The site on this target, a sugar 3,4-ketoisomerase QdtA cupin domain-containing protein from Nitrosomonadales, posed a problem of mixed chemistry. Aromatic and aliphatic side chains lay among charged residues and polar loop backbone. Burying nonpolar surface generally helps binding, but a polar group stripped of water needs a new partner, and a binder had to balance the two.

The target sequence was: MDKQLIQRVKLLDLVCNEDDRGSLVVIEEQDNLPFIPKRIFFINVHSSSSVRAGHSSSSEELIVAVNGAVTIDLDNGEQQISLRLEEKNKALWLRPGVWLKLTEFTPGTILLVAASILFSETQYFKKPQRLSVD

The starting binder, a 120-residue nanobody, was: QVQLQESGGGLVQPGGSLRLSCAASGLLVYFAFASWYRQAPGKERELVATTEPAASDTQYADSVKGRFTISRDNAKNTVSLQMNSLKPEDTAVYYCNLKLIFDDPDVEYWGQGTQVTVSS

The predicted pose of the binder on its target:
């Protein structure tokens, strides 16, 4: 179920239980939390015209569209792809140095992001970086 | 409703010092690339100094290295430029520039500028 999209980028399956009342989605260390988070944040986007990020960083990140959908442009320095992240049971895992840009939000999208290092210790770059090995 | 207000410019003799300050509202400088640019009459705006969000990494134009120091004060939400050993060629309007790391990469915020004049 886990799928490597390009080097240092994987799409992971999350455990999800869903019924008429709603859904439970689980991010847990064993299979679908590939690093210990030091920071968790979320982005609440009201407008479909929003554009975010346009950077790479020294952190690992796990990104989940807990509501709505987003297009994620990705660049590892050698390959470029775009991914539509729209299922709450999918998580995008970025290793350090992968560049991303967030576009084409549906209105009201909420992205949850887990990061492996504190913001105060994170370096940000305008371009992809080779900070980790395959 | 982002607003950047520069201050600290003025007239100074060669060899003197000035400290420019950029006070920000509507965003946190902690989350921004912060830069100072300058524009002399008849010249294009040029980068003087920049500092990265969260980290302390800084970069300077060759013409100001060793004389100018960029810094940030997250508690006061300000970015400063300490300018020492000023020369007539430093005469320019100085502009504060902020670019949020978590926002649109094509969006930058600019102050209105503060004049620095170095003359005898």
């Amino acid at each position: 179920m886990d799928k490597q999209l390009i080097q240092r980028v994987k799409l992971l399956d999350l455990v999800c239980n869903e019924d008429d009342r709603g859904s439970l989605v689980v991010i847990e260390e064993q299979d679908n939390l590939p690093f210990i988070p030091k920071r968790i944040f979320f982005i609440n986007v009201h407008s479909s015209s929003s554009v975010r990020a346009g950077h790479s960083s020294s952190s690992e990140e796990l990104i989940v569209a807990v509501n709505g959908a987003v297009t994620i442009d990705l660049d590892n320095g050698e390959q470029q792809i775009s991914l539509r992240l729209e299922e709450k049971n999918k998580a995008l895992w970025l290793r350090p140095g992968v560049w991303l840009k967030l576009t084409e939000f549906t209105p009201g999208t909420i992205l949850l992001v887990a990061a492996s290092i504190l913001f105060s210790e994170t370096q940000y770059f305008k371009k992809p970086q080779r900070l980790s090995v395959d | 409703q982002v607003q950047l207000q520069e201050s600290g410019g003025g007239l100074v003799q060669p060899g003197g010092s000035l400290r420019l300050s950029c006070a920000a509202s509507g965003l946190l400088v902690y989350f921004a690339f912060a830069s100072w640019y300058r524009q002399a009459p008849g010249k294009e705006r040029e980068l003087v100094a920049t500092t990265e969000p969260a980290a302390s990494d800084t970069q300077y134009a060759d013409s100001v290295k060793g004389r100018f120091t960029i810094s940030r004060d997250n508690a006061k939400n300000t970015v400063s430029l300490q300018m020492n050993s000023l020369k007539p060629e430093d005469t320019a309007v100085y502009y504060c520039n902020l670019k949020l790391i978590f926002d649109d990469p094509d969006v930058e915020y600019w102050g209105q500028g503060t004049q620095v004049t170095v003359s005898s």

All structures and outcomes here were computed rather than measured, and real binding may differ. Numbering is sequential along each chain and follows no antibody scheme.

In the starting model, the binder's CDR1 laid Y30 and F31 against target F119, and F33 against target Y124. CDR2 reached target F119, S120 and Q123, while CDR3 spanned both target rings and the target loop from V51 to H55. Each candidate was made by mutating the reference, the best binder design so far, and was compared with it.

## Candidate 1: A54L

With A54L in CDR2, binding would probably be compromised. The alanine had rested against target F119 and S120, whereas the leucine variant could not be placed reliably on the target. The larger side chain may have lacked room, though there were no new contacts to confirm this. The starting design remained the reference.

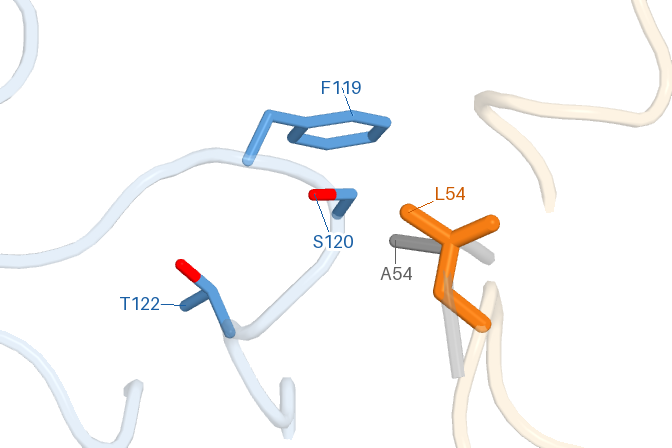
A54L is shown with the old side chain in gray, the new one in orange, and target F119, S120 and T122 in blue. Dashes in these pictures mark polar contacts in a single prediction; the discussion ignores those that don't recur across predictions.

## Candidate 2: I101T

The predicted effect of I101T, in CDR3, was unfavorable. Isoleucine had touched target H55, F119 and Y124, and its backbone had hydrogen-bonded to H55. Threonine kept only Y124, and neighboring binder F102 shifted from target F119 to F41 and I43. A smaller, more polar side chain probably covered this aromatic surface less well, and isoleucine stayed.

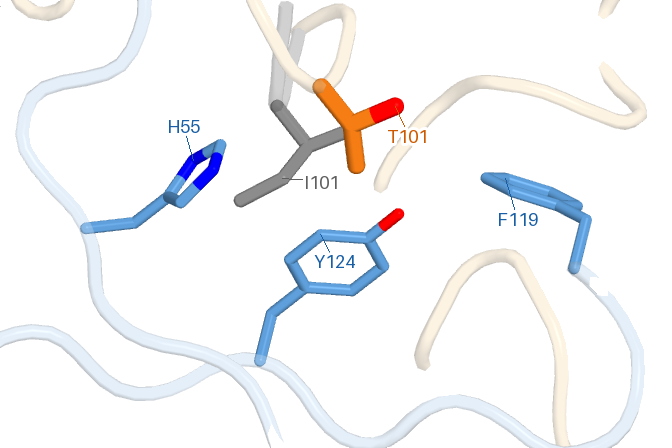
I101T is shown beside target H55, F119 and Y124.

## Candidate 3: F102W

Between the reference and the F102W variant, the better predicted binder was the variant. Phenylalanine at this CDR3 position had lain against target F119 and Y124. Tryptophan instead reached the target's strand residues F41, I43, E61, L100, L102 and V113, along with loop residues A53 and H55, and its backbone hydrogen-bonded to target R52.

The larger indole ring apparently filled a mostly hydrophobic pocket. That seems to have outweighed the loss of the bond from binder I101 to target H55 and of the contact from binder P105 to target A53. F102W was carried forward.

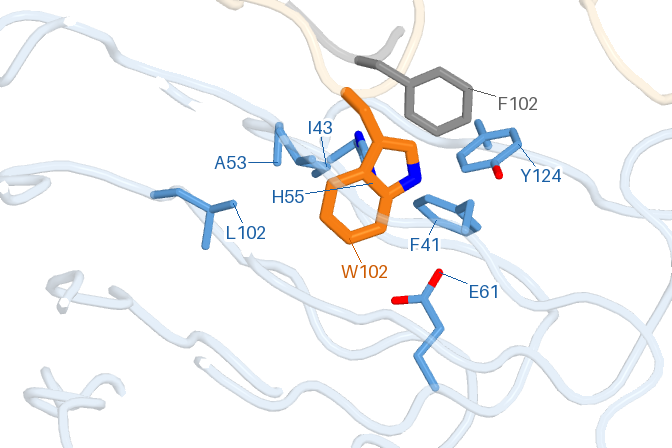
F102W is shown among target F41, I43, A53, H55, E61, L102 and Y124.

## Candidate 4: W102T

Making W102T would probably compromise binding severely. In place of the tryptophan's extensive pocket contacts, there was no dependable bound arrangement. Threonine is presumably too short and polar to fill that space, which fits the order seen here: tryptophan ahead of phenylalanine, and threonine far behind tryptophan. The reference kept W102.

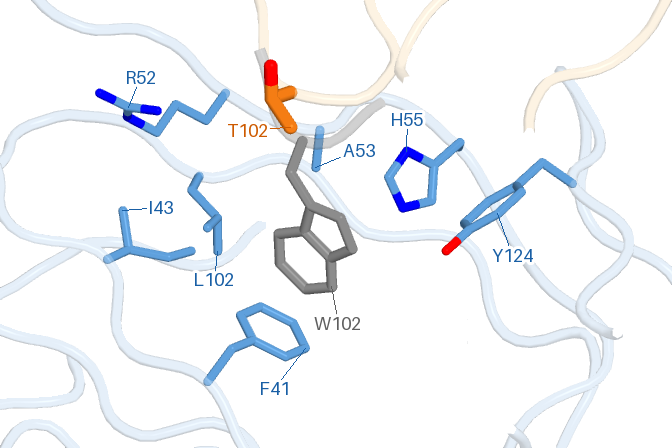
W102T is shown among target F41, I43, R52, A53, H55, L102 and Y124.

## Candidate 5: F31L, I101L and P105L

Together, F31L in CDR1 and I101L and P105L in CDR3 had a strongly unfavorable computed effect. In the reference, F31 had met target F119, I101 target Y124, and P105 target V51, R52 and G54. The variant gave no trustworthy complex, so no single mutation could be blamed. Keeping all three positions hydrophobic was evidently insufficient, and the set was dropped.

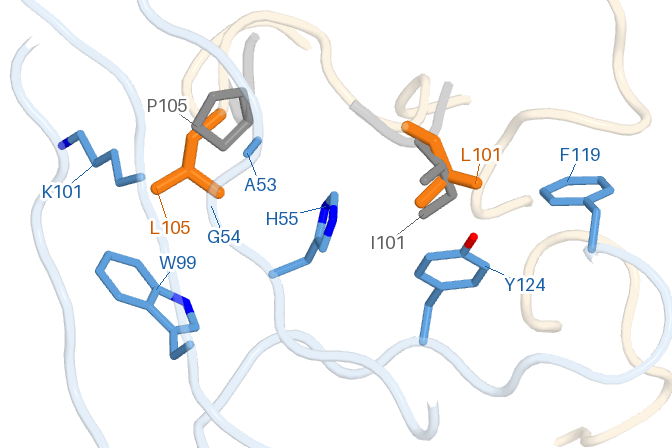
P105L and I101L are shown with target A53, G54, H55, W99, K101, F119 and Y124.

## Candidate 6: E52Q

Of the reference and the E52Q variant, the variant was expected to bind better. The CDR2 glutamate had only grazed target Q123 and Y124. Glutamine settled against Q123 and hydrogen-bonded to the backbone of Y124. The two side chains are similar in size, but the amide is cheaper to bury and can donate a hydrogen bond, either of which could explain the gain. E52Q joined F102W in the reference.

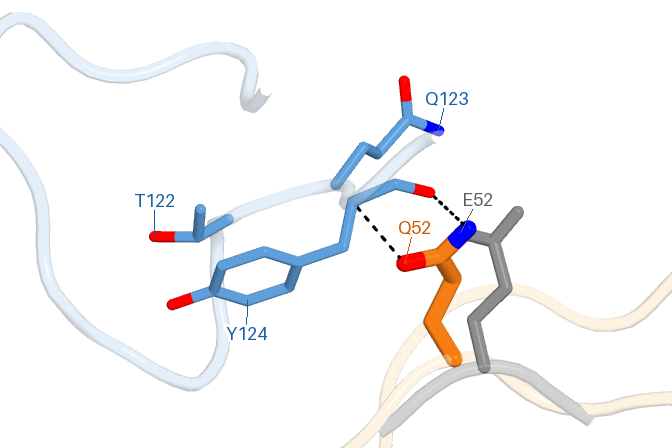
E52Q is shown beside target T122, Q123 and Y124.

## Candidate 7: F33W, P53T and V107I

With F33W, P53T and V107I, one in each CDR, binding would probably be improved. Binder F33 had touched only target Y124, whereas tryptophan also reached F125 and K126 and hydrogen-bonded to the Y124 backbone. At binder position 53, threonine kept target F119 and exchanged Y124 for S120. Neither residue at 107 made lasting contact.

Elsewhere, binder A54 and S56 engaged target Q123, the serine by a hydrogen bond, and binder K99 met target K126. Binder D57 lost its bond to target Q123, while A54 left target F119 and I101 left target H55. The tryptophan was a plausible contributor, but this comparison could not divide the credit. All three mutations were carried forward.

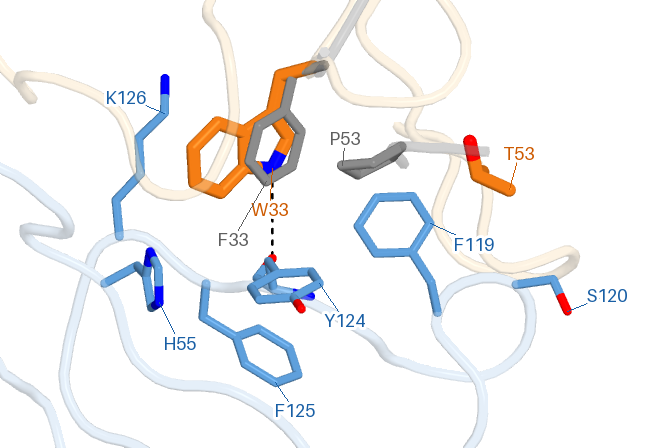
F33W and P53T are shown with target H55, F119, S120, Y124, F125 and K126.

## Candidate 8: W33Y

The modelled effect of W33Y on binding was unfavorable. Tyrosine still lay against target Y124, but lost the bond to its backbone and the reach to F125 and K126. Among other shifts, binder K99 also left target K126. This single mutation supported a role for the indole, whose breadth and ring NH probably suited this target loop. W33 stayed.

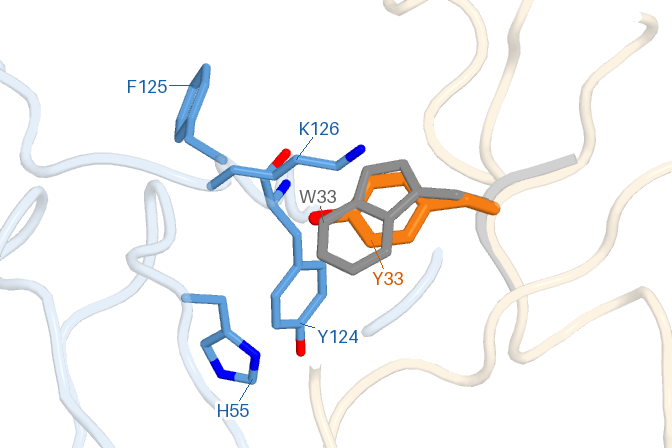
W33Y is shown beside target H55, Y124, F125 and K126.

## Candidate 9: F31L

Set against the F31L variant, the reference was the better predicted binder. Leucine still touched target F119, as phenylalanine had. However, binder W33 lost its hydrogen bond to target Y124, and binder P105 left target A53. The ring may have helped to position neighboring parts of the binder, so that touching F119 was only part of its job. F31 was retained.

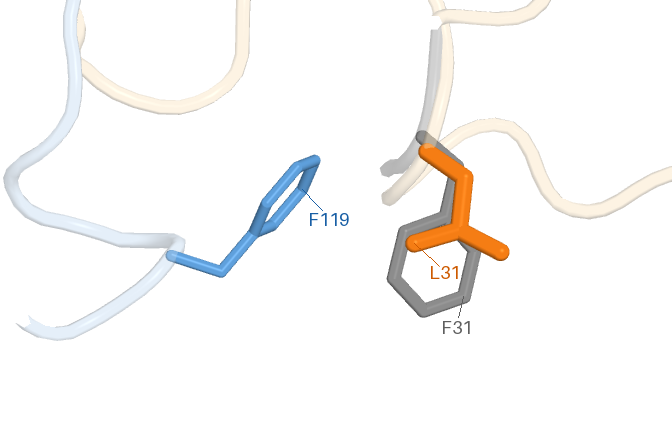
F31L is shown beside target F119.

## Candidate 10: I101H

Introducing I101H would probably weaken binding greatly. Isoleucine had by now touched only target Y124, while histidine hydrogen-bonded to target R39 and Y124 and lay against F41, F119 and Y124. In exchange, the binder lost W33's bond to target Y124, K99's contact with target K126 and P105's with target R52.

Burying a polar ring may have cost more than its new bonds repaid, consistent with polar threonine also faring worse here. Added contacts need not mean a better design, and isoleucine stayed.

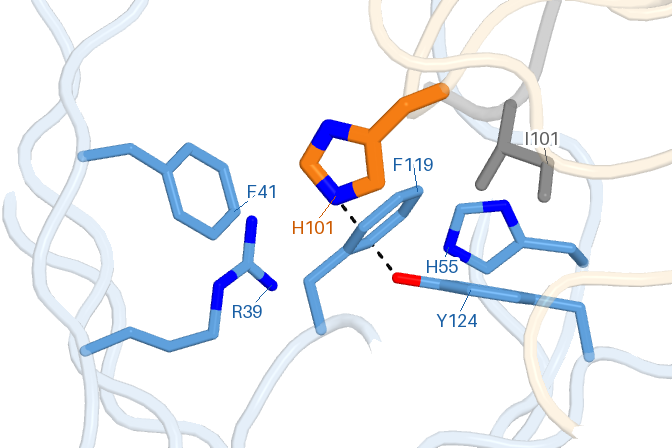
I101H is shown among target R39, F41, H55, F119 and Y124.

## Candidate 11: P105R

The predicted effect of P105R was strongly unfavorable. Proline had fitted along target V51, R52, A53 and G54, of which arginine kept only G54. Farther away, binder W33 lost target F125 and its bond to Y124, and binder Q52 left target Q123. Proline's compact, rigid ring probably held CDR3 in a shape that a long, charged chain could not maintain. The mutation was discarded.

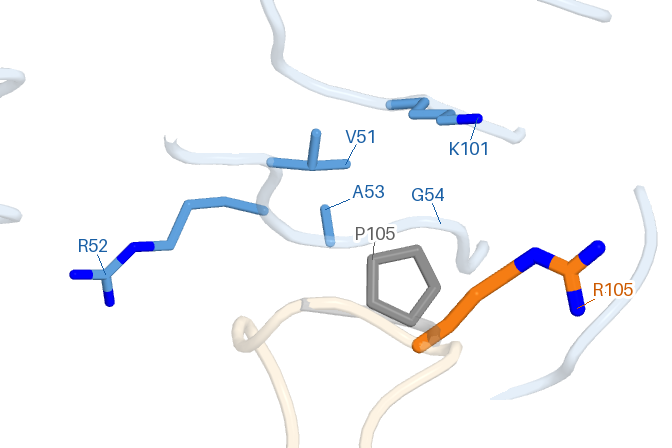
P105R is shown with target V51, R52, A53, G54 and K101.

## Candidate 12: T53S

Of the reference and the T53S variant, neither was clearly the better binder in the prediction. Serine kept threonine's contact with target F119 but lost S120, and binder S56 lost its hydrogen bond to target Q123. These interactions, and threonine's methyl group, apparently contributed little on balance. The reference kept T53.

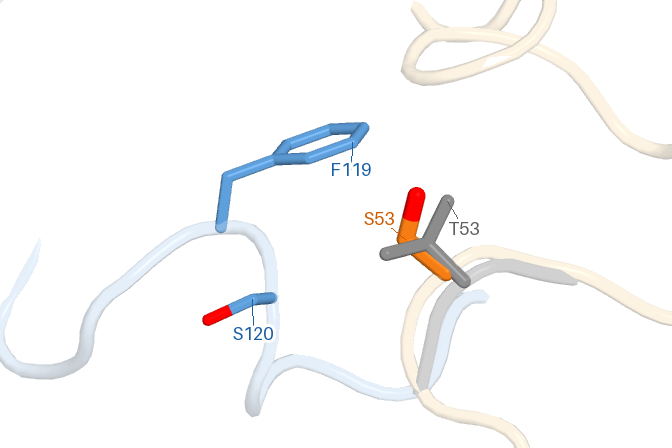
T53S is shown beside target F119 and S120.

## Candidate 13: D104R

With D104R in CDR3, binding would probably be much poorer. Aspartate had rested on target V51, and their backbones had shared a hydrogen bond. Arginine kept the contact without the bond, and binder P105 left target A53. A side chain can evidently matter even where the bond belongs to the backbone. Reversing the charge near target R52 may also have hurt. D104 stayed.

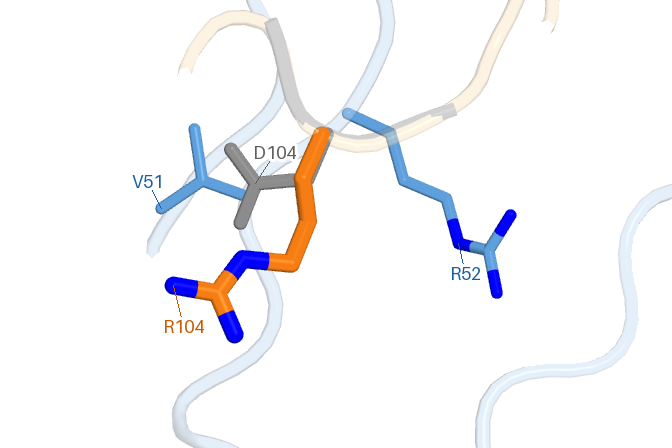
D104R is shown beside target V51 and R52.

## Candidate 14: Y30R

The computed effect of Y30R, in CDR1, was highly unfavorable. Tyrosine had lain against target F119, which arginine only brushed. Binder T53 gained a hydrogen bond to the backbone of target T122, but W33 lost its bond to target Y124, and binder Q52 and A54 left target Q123. Losing the contact between rings probably unsettled the wider interface, and the mutation was dropped.

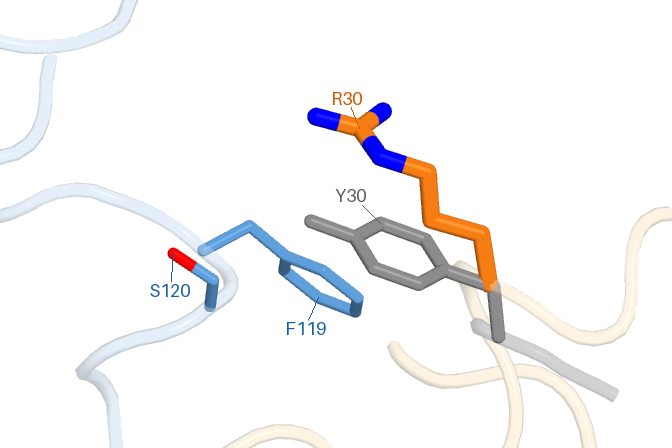
Y30R is shown beside target F119 and S120.

## Candidate 15: Y30Q

Between the reference and the Y30Q variant, the reference was by far the better predicted binder. Glutamine also scarcely reached target F119, and the T53 bond to target T122 again appeared as the W33 bond to target Y124 vanished. Binder A54 and K99 lost target Q123 and K126, respectively. Since a neutral residue also fared badly, the missing tyrosine seemed a likelier cause than arginine's charge. Y30 stayed.

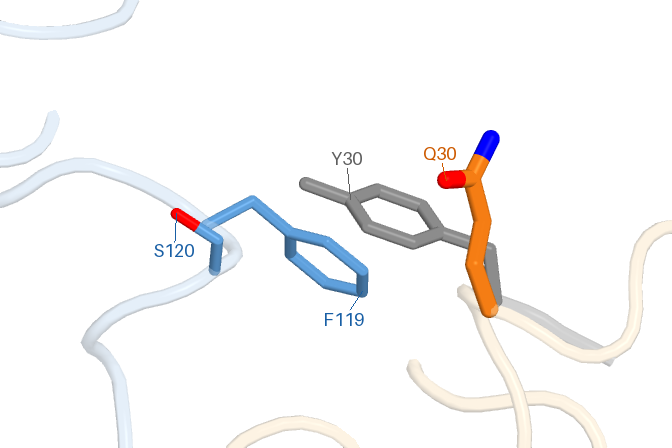
Y30Q is shown beside target F119 and S120.

## Candidate 16: Y30T, A55P and D57K

Combining Y30T with A55P and D57K in CDR2 would probably compromise binding heavily. Threonine still touched target F119, position 55 remained without stable contact, and lysine leaned on target Q123, which aspartate had only skimmed. Binder I101 gained target H55, but F31 left target F119, and target Y124 lost both its bond from binder W33 and its packing with binder Q52. Removing the tyrosine may have contributed, although the three effects could not be separated. None was kept.

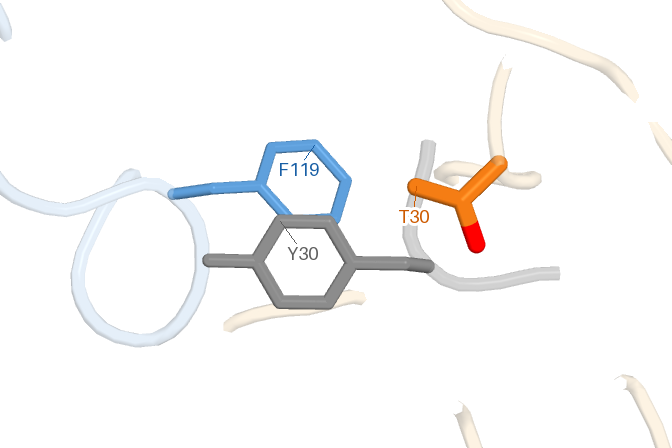
Y30T is shown beside target F119, with the old binder laid onto the new pose.

## Candidate 17: T53F, D104T and P105V

The joint predicted effect of T53F, D104T and P105V was very unfavorable. Binder T53 had touched target F119 and S120, while D104 and P105 had lined the target loop from V51 to G54. No reliable placement emerged for the variant. Crowding at 53 or a reshaped CDR3 was conceivable, but there were no contacts to decide between them. The reference stood.

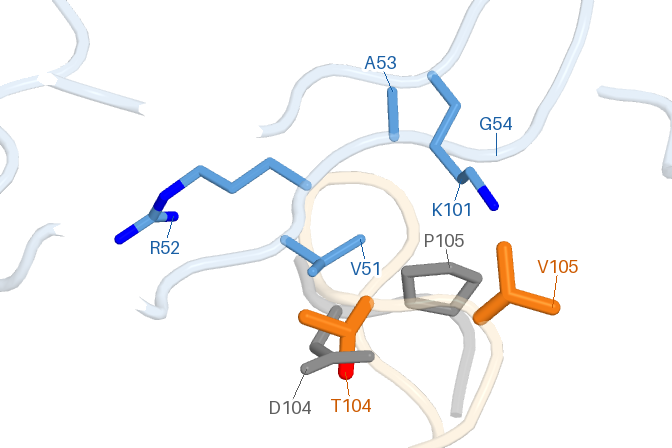
P105V and D104T are shown with target V51, R52, A53, G54 and K101.

## Candidate 18: F31V

Compared with the F31V variant, the reference was expected to bind far better. Valine hardly reached target F119, the phenylalanine's partner. Binder W33 lost its bond to target Y124, Q52 its packing on the same residue, and T53 its contact with target S120. Phenylalanine, leucine and valine thus formed a descending series, suggesting that this position needed hydrophobic bulk and reach. F31 stayed.

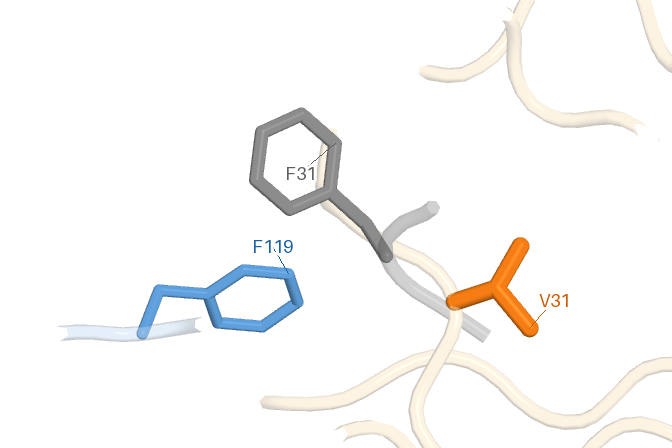
F31V is shown beside target F119.

## What the predictions favored

The best design was candidate 7, which carried F33W, E52Q, P53T, F102W and V107I. It was predicted to bind far better than the start, and its interface was modelled with confidence.

Its sequence was: QVQLQESGGGLVQPGGSLRLSCAASGLLVYFAWASWYRQAPGKERELVATTQTAASDTQYADSVKGRFTISRDNAKNTVSLQMNSLKPEDTAVYYCNLKLIWDDPDIEYWGQGTQVTVSS

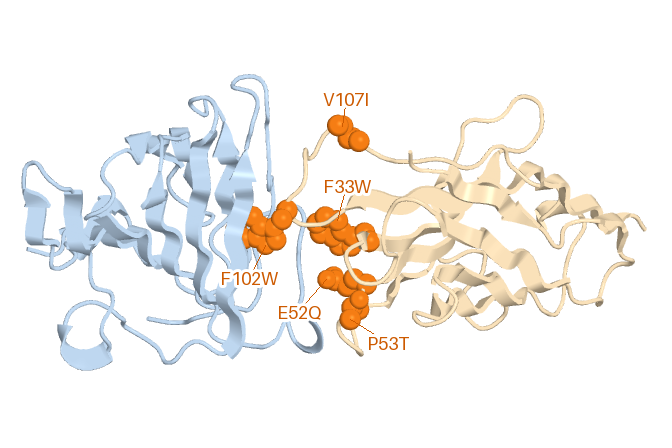
The whole final complex is shown with the target in pale blue, the binder in pale orange, and side chains that differ from the start as orange spheres.

The predictions favored a tryptophan at binder position 102, filling the hydrophobic pocket on the target's strands. Beside it, binder D103 and D104 paired their backbones with target A53 and V51, and compact P105 lay along the same loop. Target F119 was best met by aromatic rings at binder positions 30 and 31. The target stretch from Q123 to K126 favored tryptophan at binder position 33 and neutral glutamine at 52, both bonding to the backbone of target Y124, with nonpolar I101 against that tyrosine. Binder position 53 accepted either threonine or serine, and the value of I107 was never isolated.

The predictions disfavored shrinking the aromatic side chains at binder positions 31, 33 and 102, replacing the ring at 30 with a polar chain, or putting polar residues at 101. They also argued against leucine at 54 and arginine at 104 or 105.